The target is a hydroxyacylglutathione hydrolase from Pseudomonadota, or possibly one domain of it, with the sequence: MLDSLDKFAALPGNTRVCCTHEYTLSNLKFARAVEPGNADLVHYTQRCEQLRAQGTPTLPSSIAQEKRINPFLRTRLQPVAQAAHDFNGAAVEDEIAVFAAIRQWKNEFK

The starting design is a minibinder of 71 residues: SHVLFLFPTEADARRAQRFFDRARHMSEAGAKRLLDYFVSQEPSPDIQELYRLIFEAIVAGDRVRIALNPN

Predicted complex (target, then binder):
Amino acid sequence: MLDSLDKFAALPGNTRVCCTHEYTLSNLKFARAVEPGNADLVHYTQRCEQLRAQGTPTLPSSIAQEKRINPFLRTRLQPVAQAAHDFNGAAVEDEIAVFAAIRQWKNEFK
Amino acid sequence: SHVLFLFPTEADARRAQRFFDRARHMSEAGAKRLLDYFVSQEPSPDIQELYRLIFEAIVAGDRVRIALNPN
Repeated sequence: MLDSLDKFAALPGNTRVCCTHEYTLSNLKFARAVEPGNADLVHYTQRCEQLRAQGTPTLPSSIAQEKRINPFLRTRLQPVAQAAHDFNGAAVEDEIAVFAAIRQWKNEFK
Repeated sequence: SHVLFLFPTEADARRAQRFFDRARHMSEAGAKRLLDYFVSQEPSPDIQELYRLIFEAIVAGDRVRIALNPN
């Protein structure tokens, strides 16, 4: 999974990313729990909620946007690594453990 | 241009990959009939919409990547 994410991150930043509405909104709620202070994430969440309220069929994203907001692409960064550590004790320098903690957290997230 | 389509399960991603691999070699009309078949068998409206967007990307000549959503 982590290797697959690195391959996605290597795509051009303007690559469009299409996934389901349910996944987008659910993932944003989880991301906000992991990184509550991420301003890019706050702004994108607000934009997506506005678009959903307007009834748009898809919510826009790109590789560049995902790198700013997606905790699964940010496991090497201190805010996400620290949140993973706080969740289950994952060593902040162990990217594999950080990723596993974020995944377990998401599996339990309501 | 490039488009990445992310599916919720590996089975969904493999099925979408089969659609793309077949549809990209067809006329637009043939690809549309294949789209209608795949959509008719798909219960999730959100996944149905991803199929329609893959079809549009084929028609537009975009470079398509289909994968499991890592989130």

The site centers on a target strand running from Arg16 to Cys18, with which the binder's first strand pairs through backbone hydrogen bonds. The binder's third helix lies against target Cys18 to Glu22, while its C-terminal tail reaches target Leu5, Phe8, Tyr23, Phe72 and Arg103. All structures and binding outcomes here are computed predictions, not measurements. Each candidate is made from, and compared with, the best design so far, called the template. Residues belong to the binder unless marked as the target's.

The first candidate combines L50S and N69D, which seem to hurt predicted binding. Leu50, in the third helix, packs against target Cys18 and Cys19, whereas the small, polar serine only grazes the surface. In the tail, Asp69 gives up the contact Asn69 makes with target Tyr23. Either loss could be responsible.

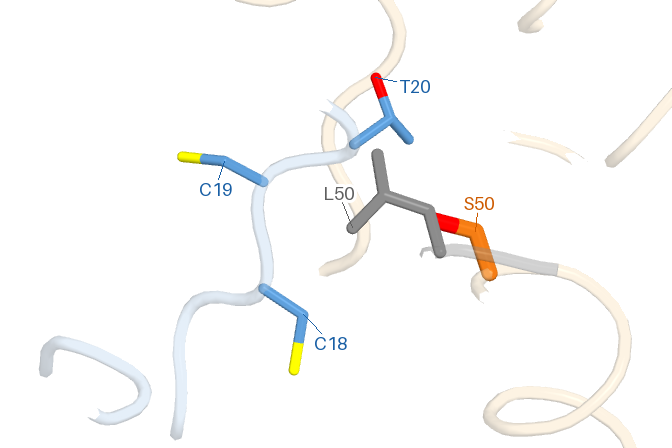
The L50S change beside target Cys18, Cys19 and Thr20, with the old side chain gray, the new one orange and target residues blue. Only one of the repeated predictions is pictured each time, with dashes for its possible hydrogen bonds; a bond that most other predictions lack is treated as absent in the text.

With L50K introduced alone, the predicted affinity falls. Lysine reaches target Cys19 and Thr20 but leaves Cys18. Its charged, flexible side chain is probably a poorer cover for this cysteine pair than the branched hydrocarbon of leucine.

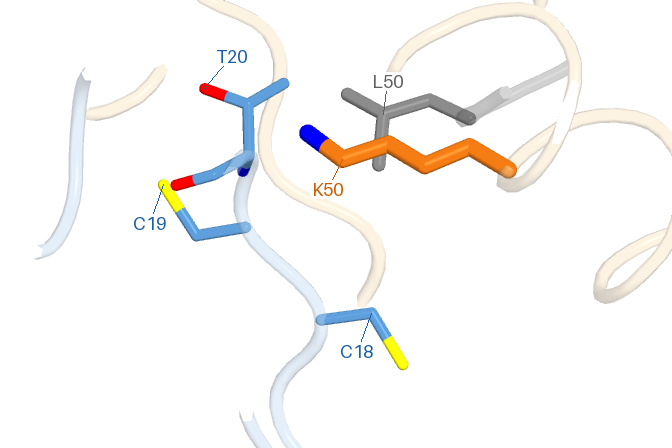
The L50K change near target Cys18, Cys19 and Thr20.

Against the template, D46E with L53A is computed to be equivalent, and is not adopted. Both positions lie in the third helix. Glu46 still packs on target Thr20 and still holds a negative charge near target Glu22, though it drops the hydrogen bond to the target's His21 backbone. Ala53 loses the leucine's contact with target Thr58, which therefore appears dispensable.

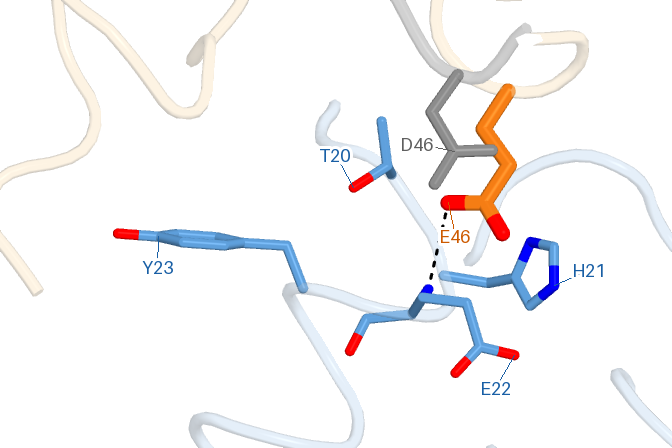
The D46E change near target Thr20, His21, Glu22 and Tyr23.

I would call L4F with A67F a heavy loss for predicted binding. Leu4 and Ala67, on the first and second strands, both rest against target Phe8. With two phenylalanines in their place, no reliable bound arrangement emerges. Crowding is a plausible cause, but neither ring can be blamed individually.

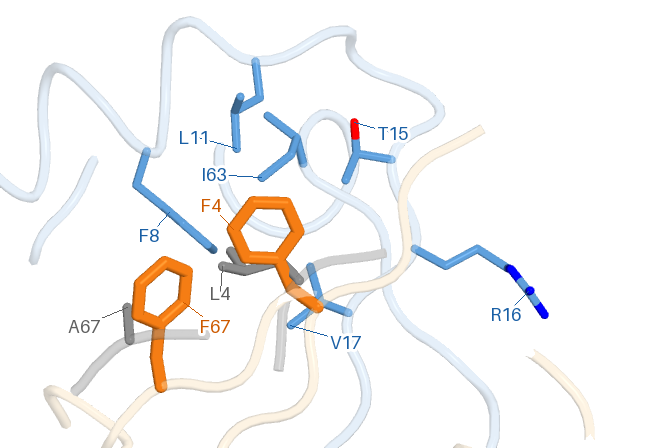
The L4F and A67F changes near target Phe8, Leu11, Thr15, Arg16 and Val17.

The L68I change seems to do nothing to predicted binding, and the template stands. Both isomers only brush target Phe8 from the tail, so their shape probably matters little. The backbone hydrogen bond from Asn71 to target Arg103 disappears without evident cost.

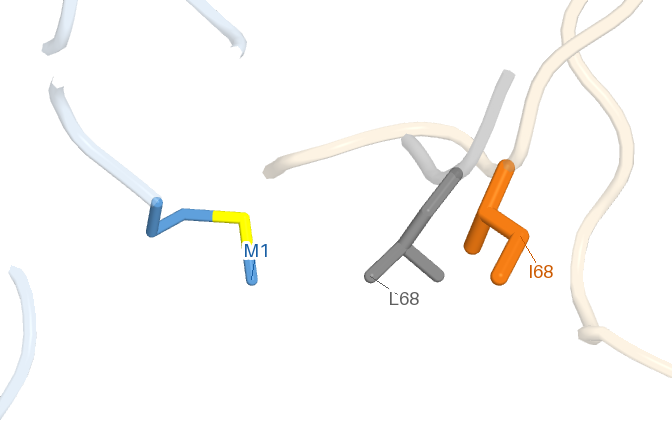
The L68I change near target Met1.

With P8R and L50G introduced, the predicted affinity falls sharply, and the binder cannot be placed with confidence. The pair removes both the loop proline that lies against target Tyr23 and the leucine covering the target's cysteines. Glycine also tends to destabilize helices, so the damage may extend to the fold.

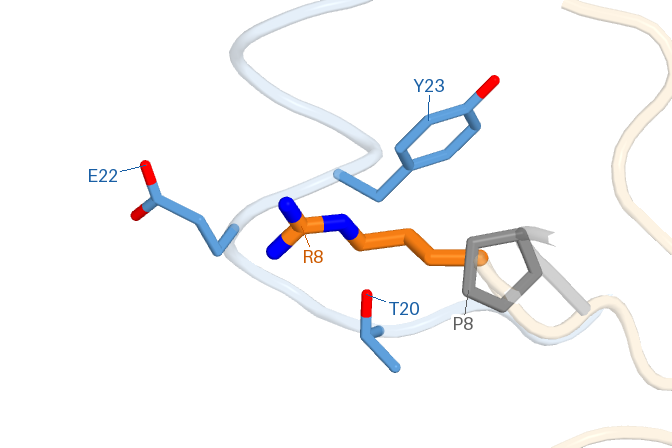
The P8R change near target Thr20, Glu22 and Tyr23.

Relative to the template, L6A with N69R is predicted to bind less well. Ala6 preserves the first strand's backbone pairing with target Cys18 but loses the leucine's packing on target Phe8 and Val17. Arg69 still touches target Tyr23. The lost nonpolar packing is the more visible explanation, although the arginine may contribute.

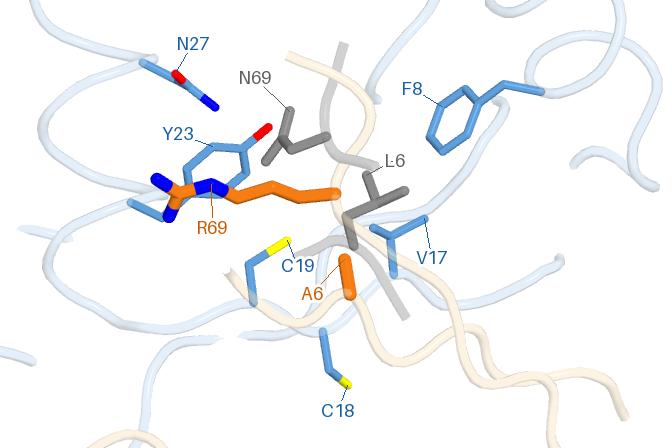
The L6A and N69R changes near target Phe8, Val17, Cys18, Cys19 and Tyr23.

I would call N69P a winner for predicted binding, and it becomes the template. Proline packs on target Tyr23, as asparagine does, and a few contacts elsewhere are lost, so the contacts alone do not explain the gain. Proline restricts the backbone, and next to Pro70 it may hold the tail in a shape suited to the site.

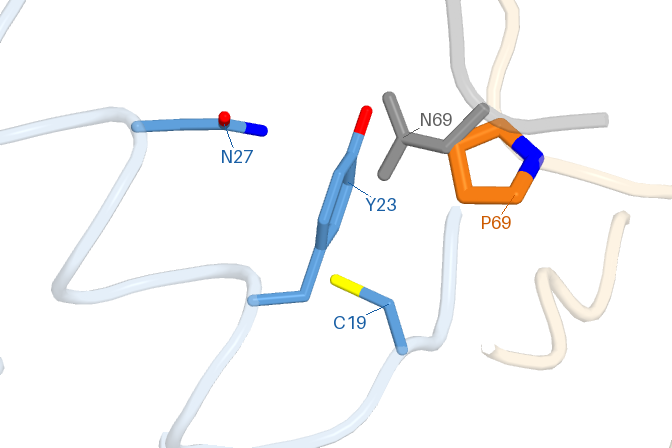
The N69P change near target Cys19, Tyr23 and Asn27.

The L4V and L50M changes together seem to hurt predicted binding. Val4 keeps the strand pairing with target Arg16 and Cys18 but no longer reaches target Phe8, which Leu6 now touches. Met50 contacts the same cysteines as leucine. The cost could come from the shorter valine or the more flexible methionine.

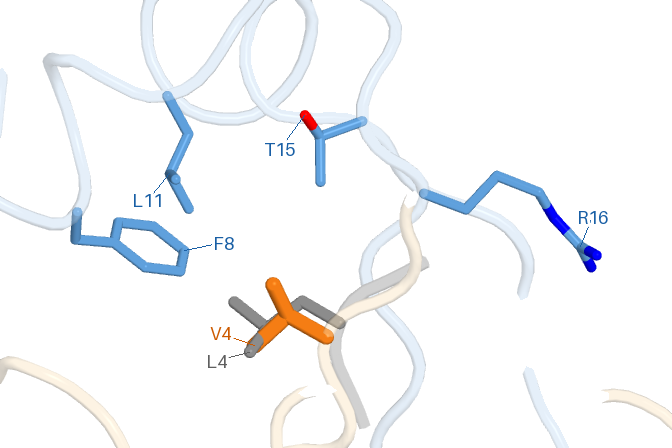
The L4V change near target Phe8, Leu11, Thr15 and Arg16.

With Y51F and P69N introduced, the modelled affinity falls. Position 51, in the third helix, makes no lasting target contact with either ring, and the restored Asn69 still meets target Tyr23. Since the reversion undoes an isolated gain, losing the proline is the likelier cause.

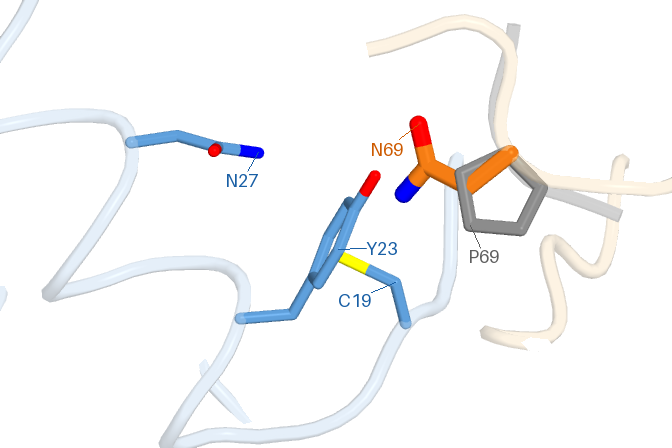
The P69N change near target Cys19, Tyr23 and Asn27.

The S44N candidate is computed to match the template and is set aside. Neither residue engages the target from this loop, so exchanging one small polar side chain for another leaves the interface as it was.

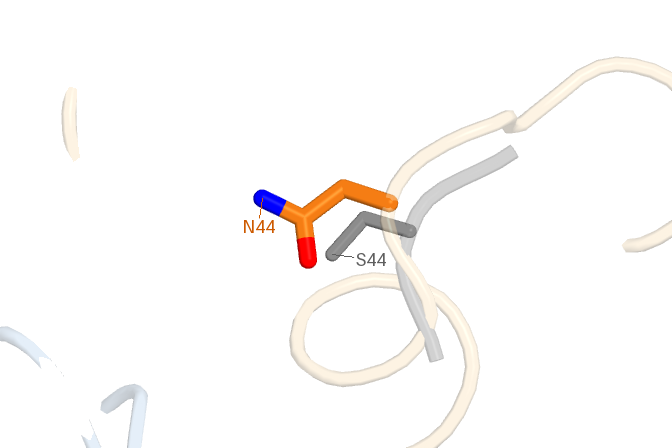
The S44N change, with no target residue close enough to be drawn.

I would count H2N with L4V as a gain in predicted binding, and both are carried forward. On the first strand, Asn2 keeps the histidine's packing on target Thr15 and its backbone bond to target Arg16. Val4 shifts from target Phe8 to Leu11 and Val17, while Leu6 picks up Phe8. Valine favors strand conformations, which may help, but its earlier pairing with L50M fared worse, so neither change can claim the credit alone.

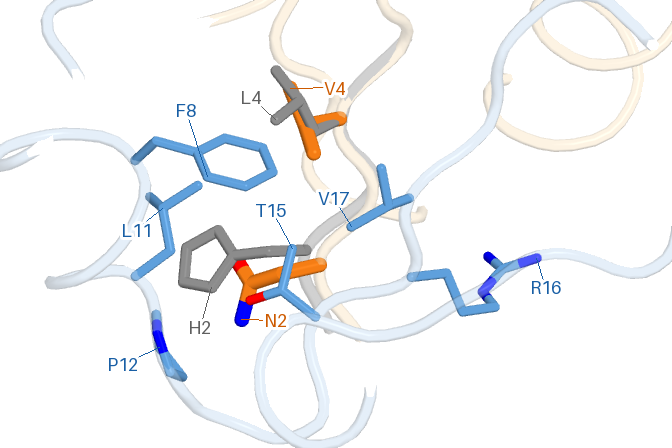
The H2N and L4V changes near target Phe8, Leu11, Thr15, Arg16 and Val17.

The D46N and R65W changes seem to leave predicted binding unaltered, and are not retained. Asn46 removes the like-charge pairing with target Glu22 and hydrogen bonds to that residue, but loses the bond to the target's His21 backbone. On the second strand, Trp65 spreads over target Leu2, Leu11 and Thr15, where arginine makes only glancing contact. Either the effects offset each other or both are small.

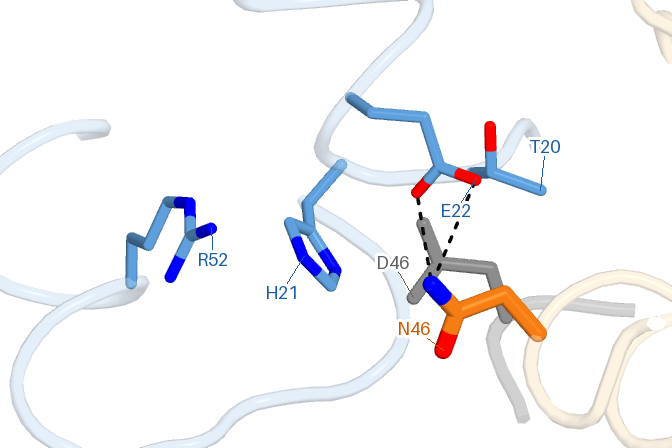
The D46N change near target Thr20, His21, Glu22 and Arg52.

With P69N and N71W introduced, the expected affinity drops. The terminal tryptophan touches a broad patch, including target Tyr23, Asn27, Ala31 and Phe72. However, Asn69 slips off target Tyr23, Pro70 leaves target Leu5, and Asp46 loses its hydrogen bonds to the target backbone. The extra surface does not rescue a tail lacking Pro69, and tryptophan's own effect remains unresolved.

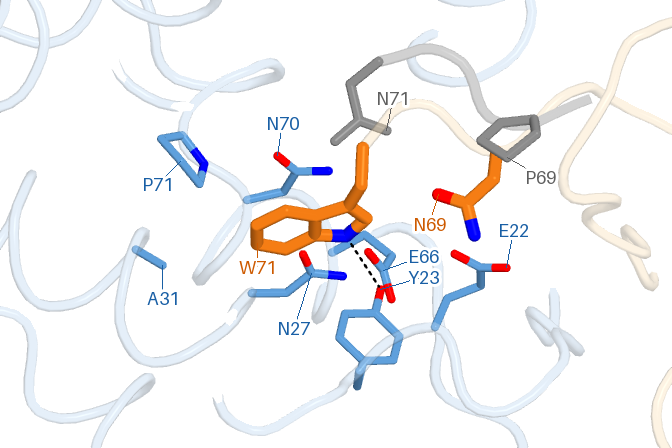
The N71W and P69N changes near target Glu22, Tyr23, Asn27, Ala31, Asn70 and Pro71.

Compared with the template, P70Q is predicted to be worse. Glutamine touches target Leu5 and Phe8 just as proline does. A compact, nonpolar ring probably suits these hydrophobic residues better than a flexible amide, and may also help stiffen the tail.

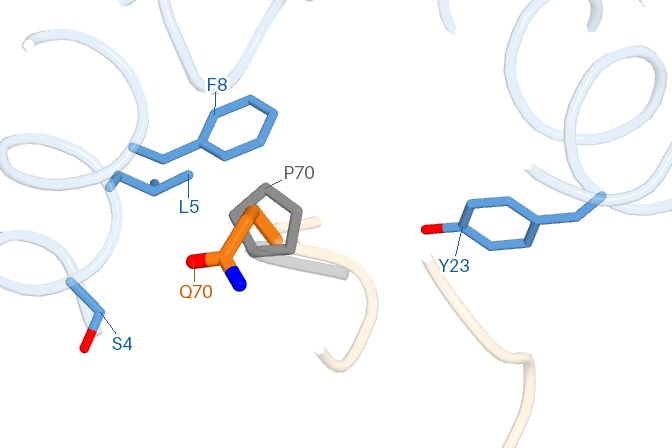
The P70Q change near target Ser4, Leu5, Phe8 and Tyr23.

I would call A13P neutral for predicted binding, so the template stays. Position 13, in the first helix, has no persistent target contact with either residue. Elsewhere, Ser1 gains a hydrogen bond to target Arg16 and Val4 leaves target Leu11, with no net effect.

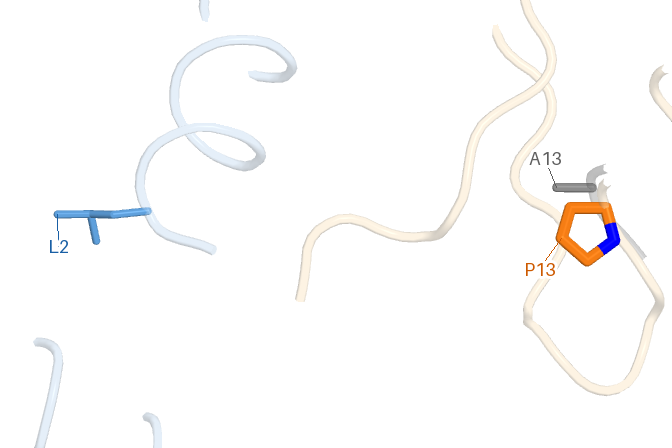
The A13P change near target Leu2.

The T9K and A13K changes seem to help predicted binding, and both enter the template. Neither lysine, in the loop after the first strand or in the first helix, holds a contact with the target. Pro8 regains target Tyr23 and Pro70 meets target Ser4, while Val4 loses target Leu11 and Asn71 its hydrogen bond to target Tyr23. The benefit is presumably indirect, and the contacts do not settle its origin.

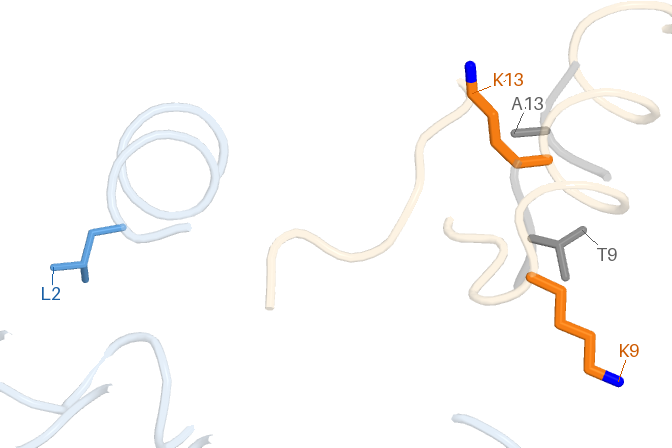
The T9K and A13K changes near target Leu2.

With N71V introduced, the predicted affinity rises, giving a new template. Asn71 packs only on target Phe72, whereas valine nestles among target Leu5, Phe72 and Phe99 and makes a backbone hydrogen bond to target Arg103. The Pro70 backbone also bonds to target Ser4. A small hydrophobic side chain appears to suit this leucine and phenylalanine cluster better than an amide.

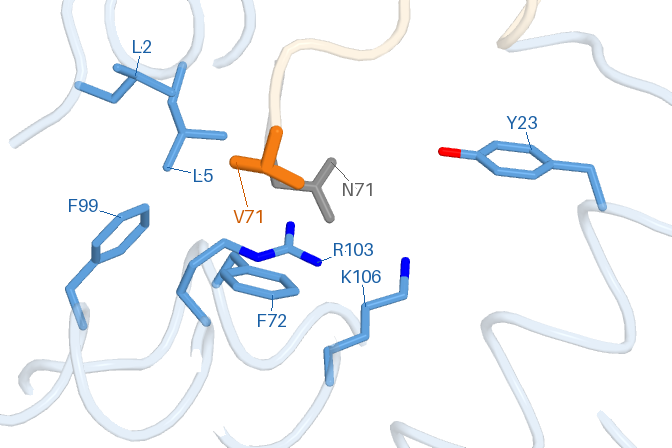
The N71V change near target Leu5, Tyr23, Phe72, Phe99 and Arg103.

Against that template, E49A with R65A is computed to be worse. Ala49, in the third helix, loses the glutamate's packing on target Pro57, and Ala65 loses the arginine's light touch on target Leu11. The bond from Pro70 to target Ser4 also disappears. These peripheral side chains may support either the interface or the binder's fold.

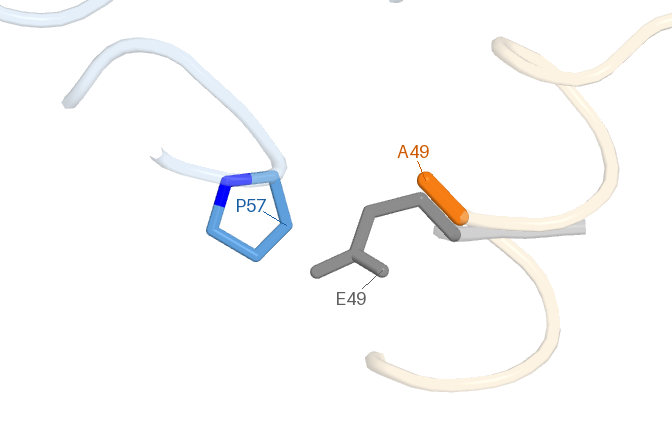
The E49A change near target Pro57.

The best design overall is thus the N71V candidate, which carries H2N, L4V, T9K, A13K, N69P and N71V and is predicted, with a confident interface, to bind far better than the start. Its sequence is: SNVVFLFPKEADKRRAQRFFDRARHMSEAGAKRLLDYFVSQEPSPDIQELYRLIFEAIVAGDRVRIALPPV

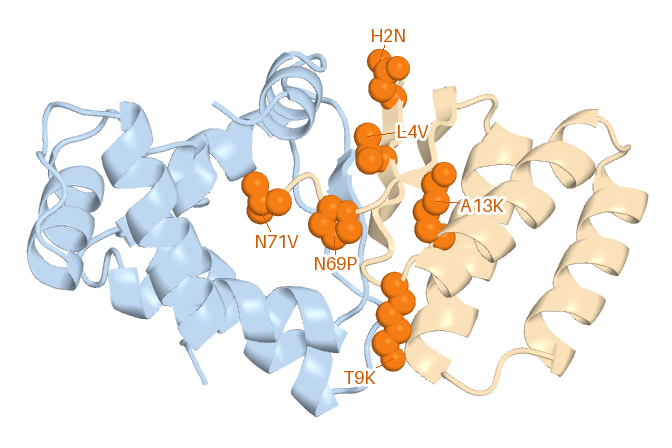
The final complex, with the target pale blue, the binder pale orange and side chains that differ from the start as orange spheres.

For this target, the predictions favor a binder whose first strand pairs with target Arg16 and Cys18 through positions 2, 4 and 6. Asn2 with Val4 is the preferred combination, alongside Leu6 against target Phe8 and Val17. In the third helix, leucine is favored at position 50 over the target's cysteines: every candidate replacing it fares worse, although only lysine is tested alone. Position 46 accepts glutamate or asparagine in the pairs examined. The final structure also shows salt bridges from Asp46 to target Arg52 and from Asp62 to target Arg16, whose contributions are not isolated.

The clearest evidence concerns the tail, where the predictions favor rigid or compact nonpolar residues: Pro69 on target Tyr23, Pro70 on target Leu5 and Phe8, and Val71 against target Phe72 and Phe99. On the weaker evidence of paired changes, they also favor keeping Pro8, Lys9 with Lys13, and Glu49 with Arg65. They argue against paired bulky rings beside target Phe8, a charged or very small residue at position 50, and polar replacements for the tail prolines.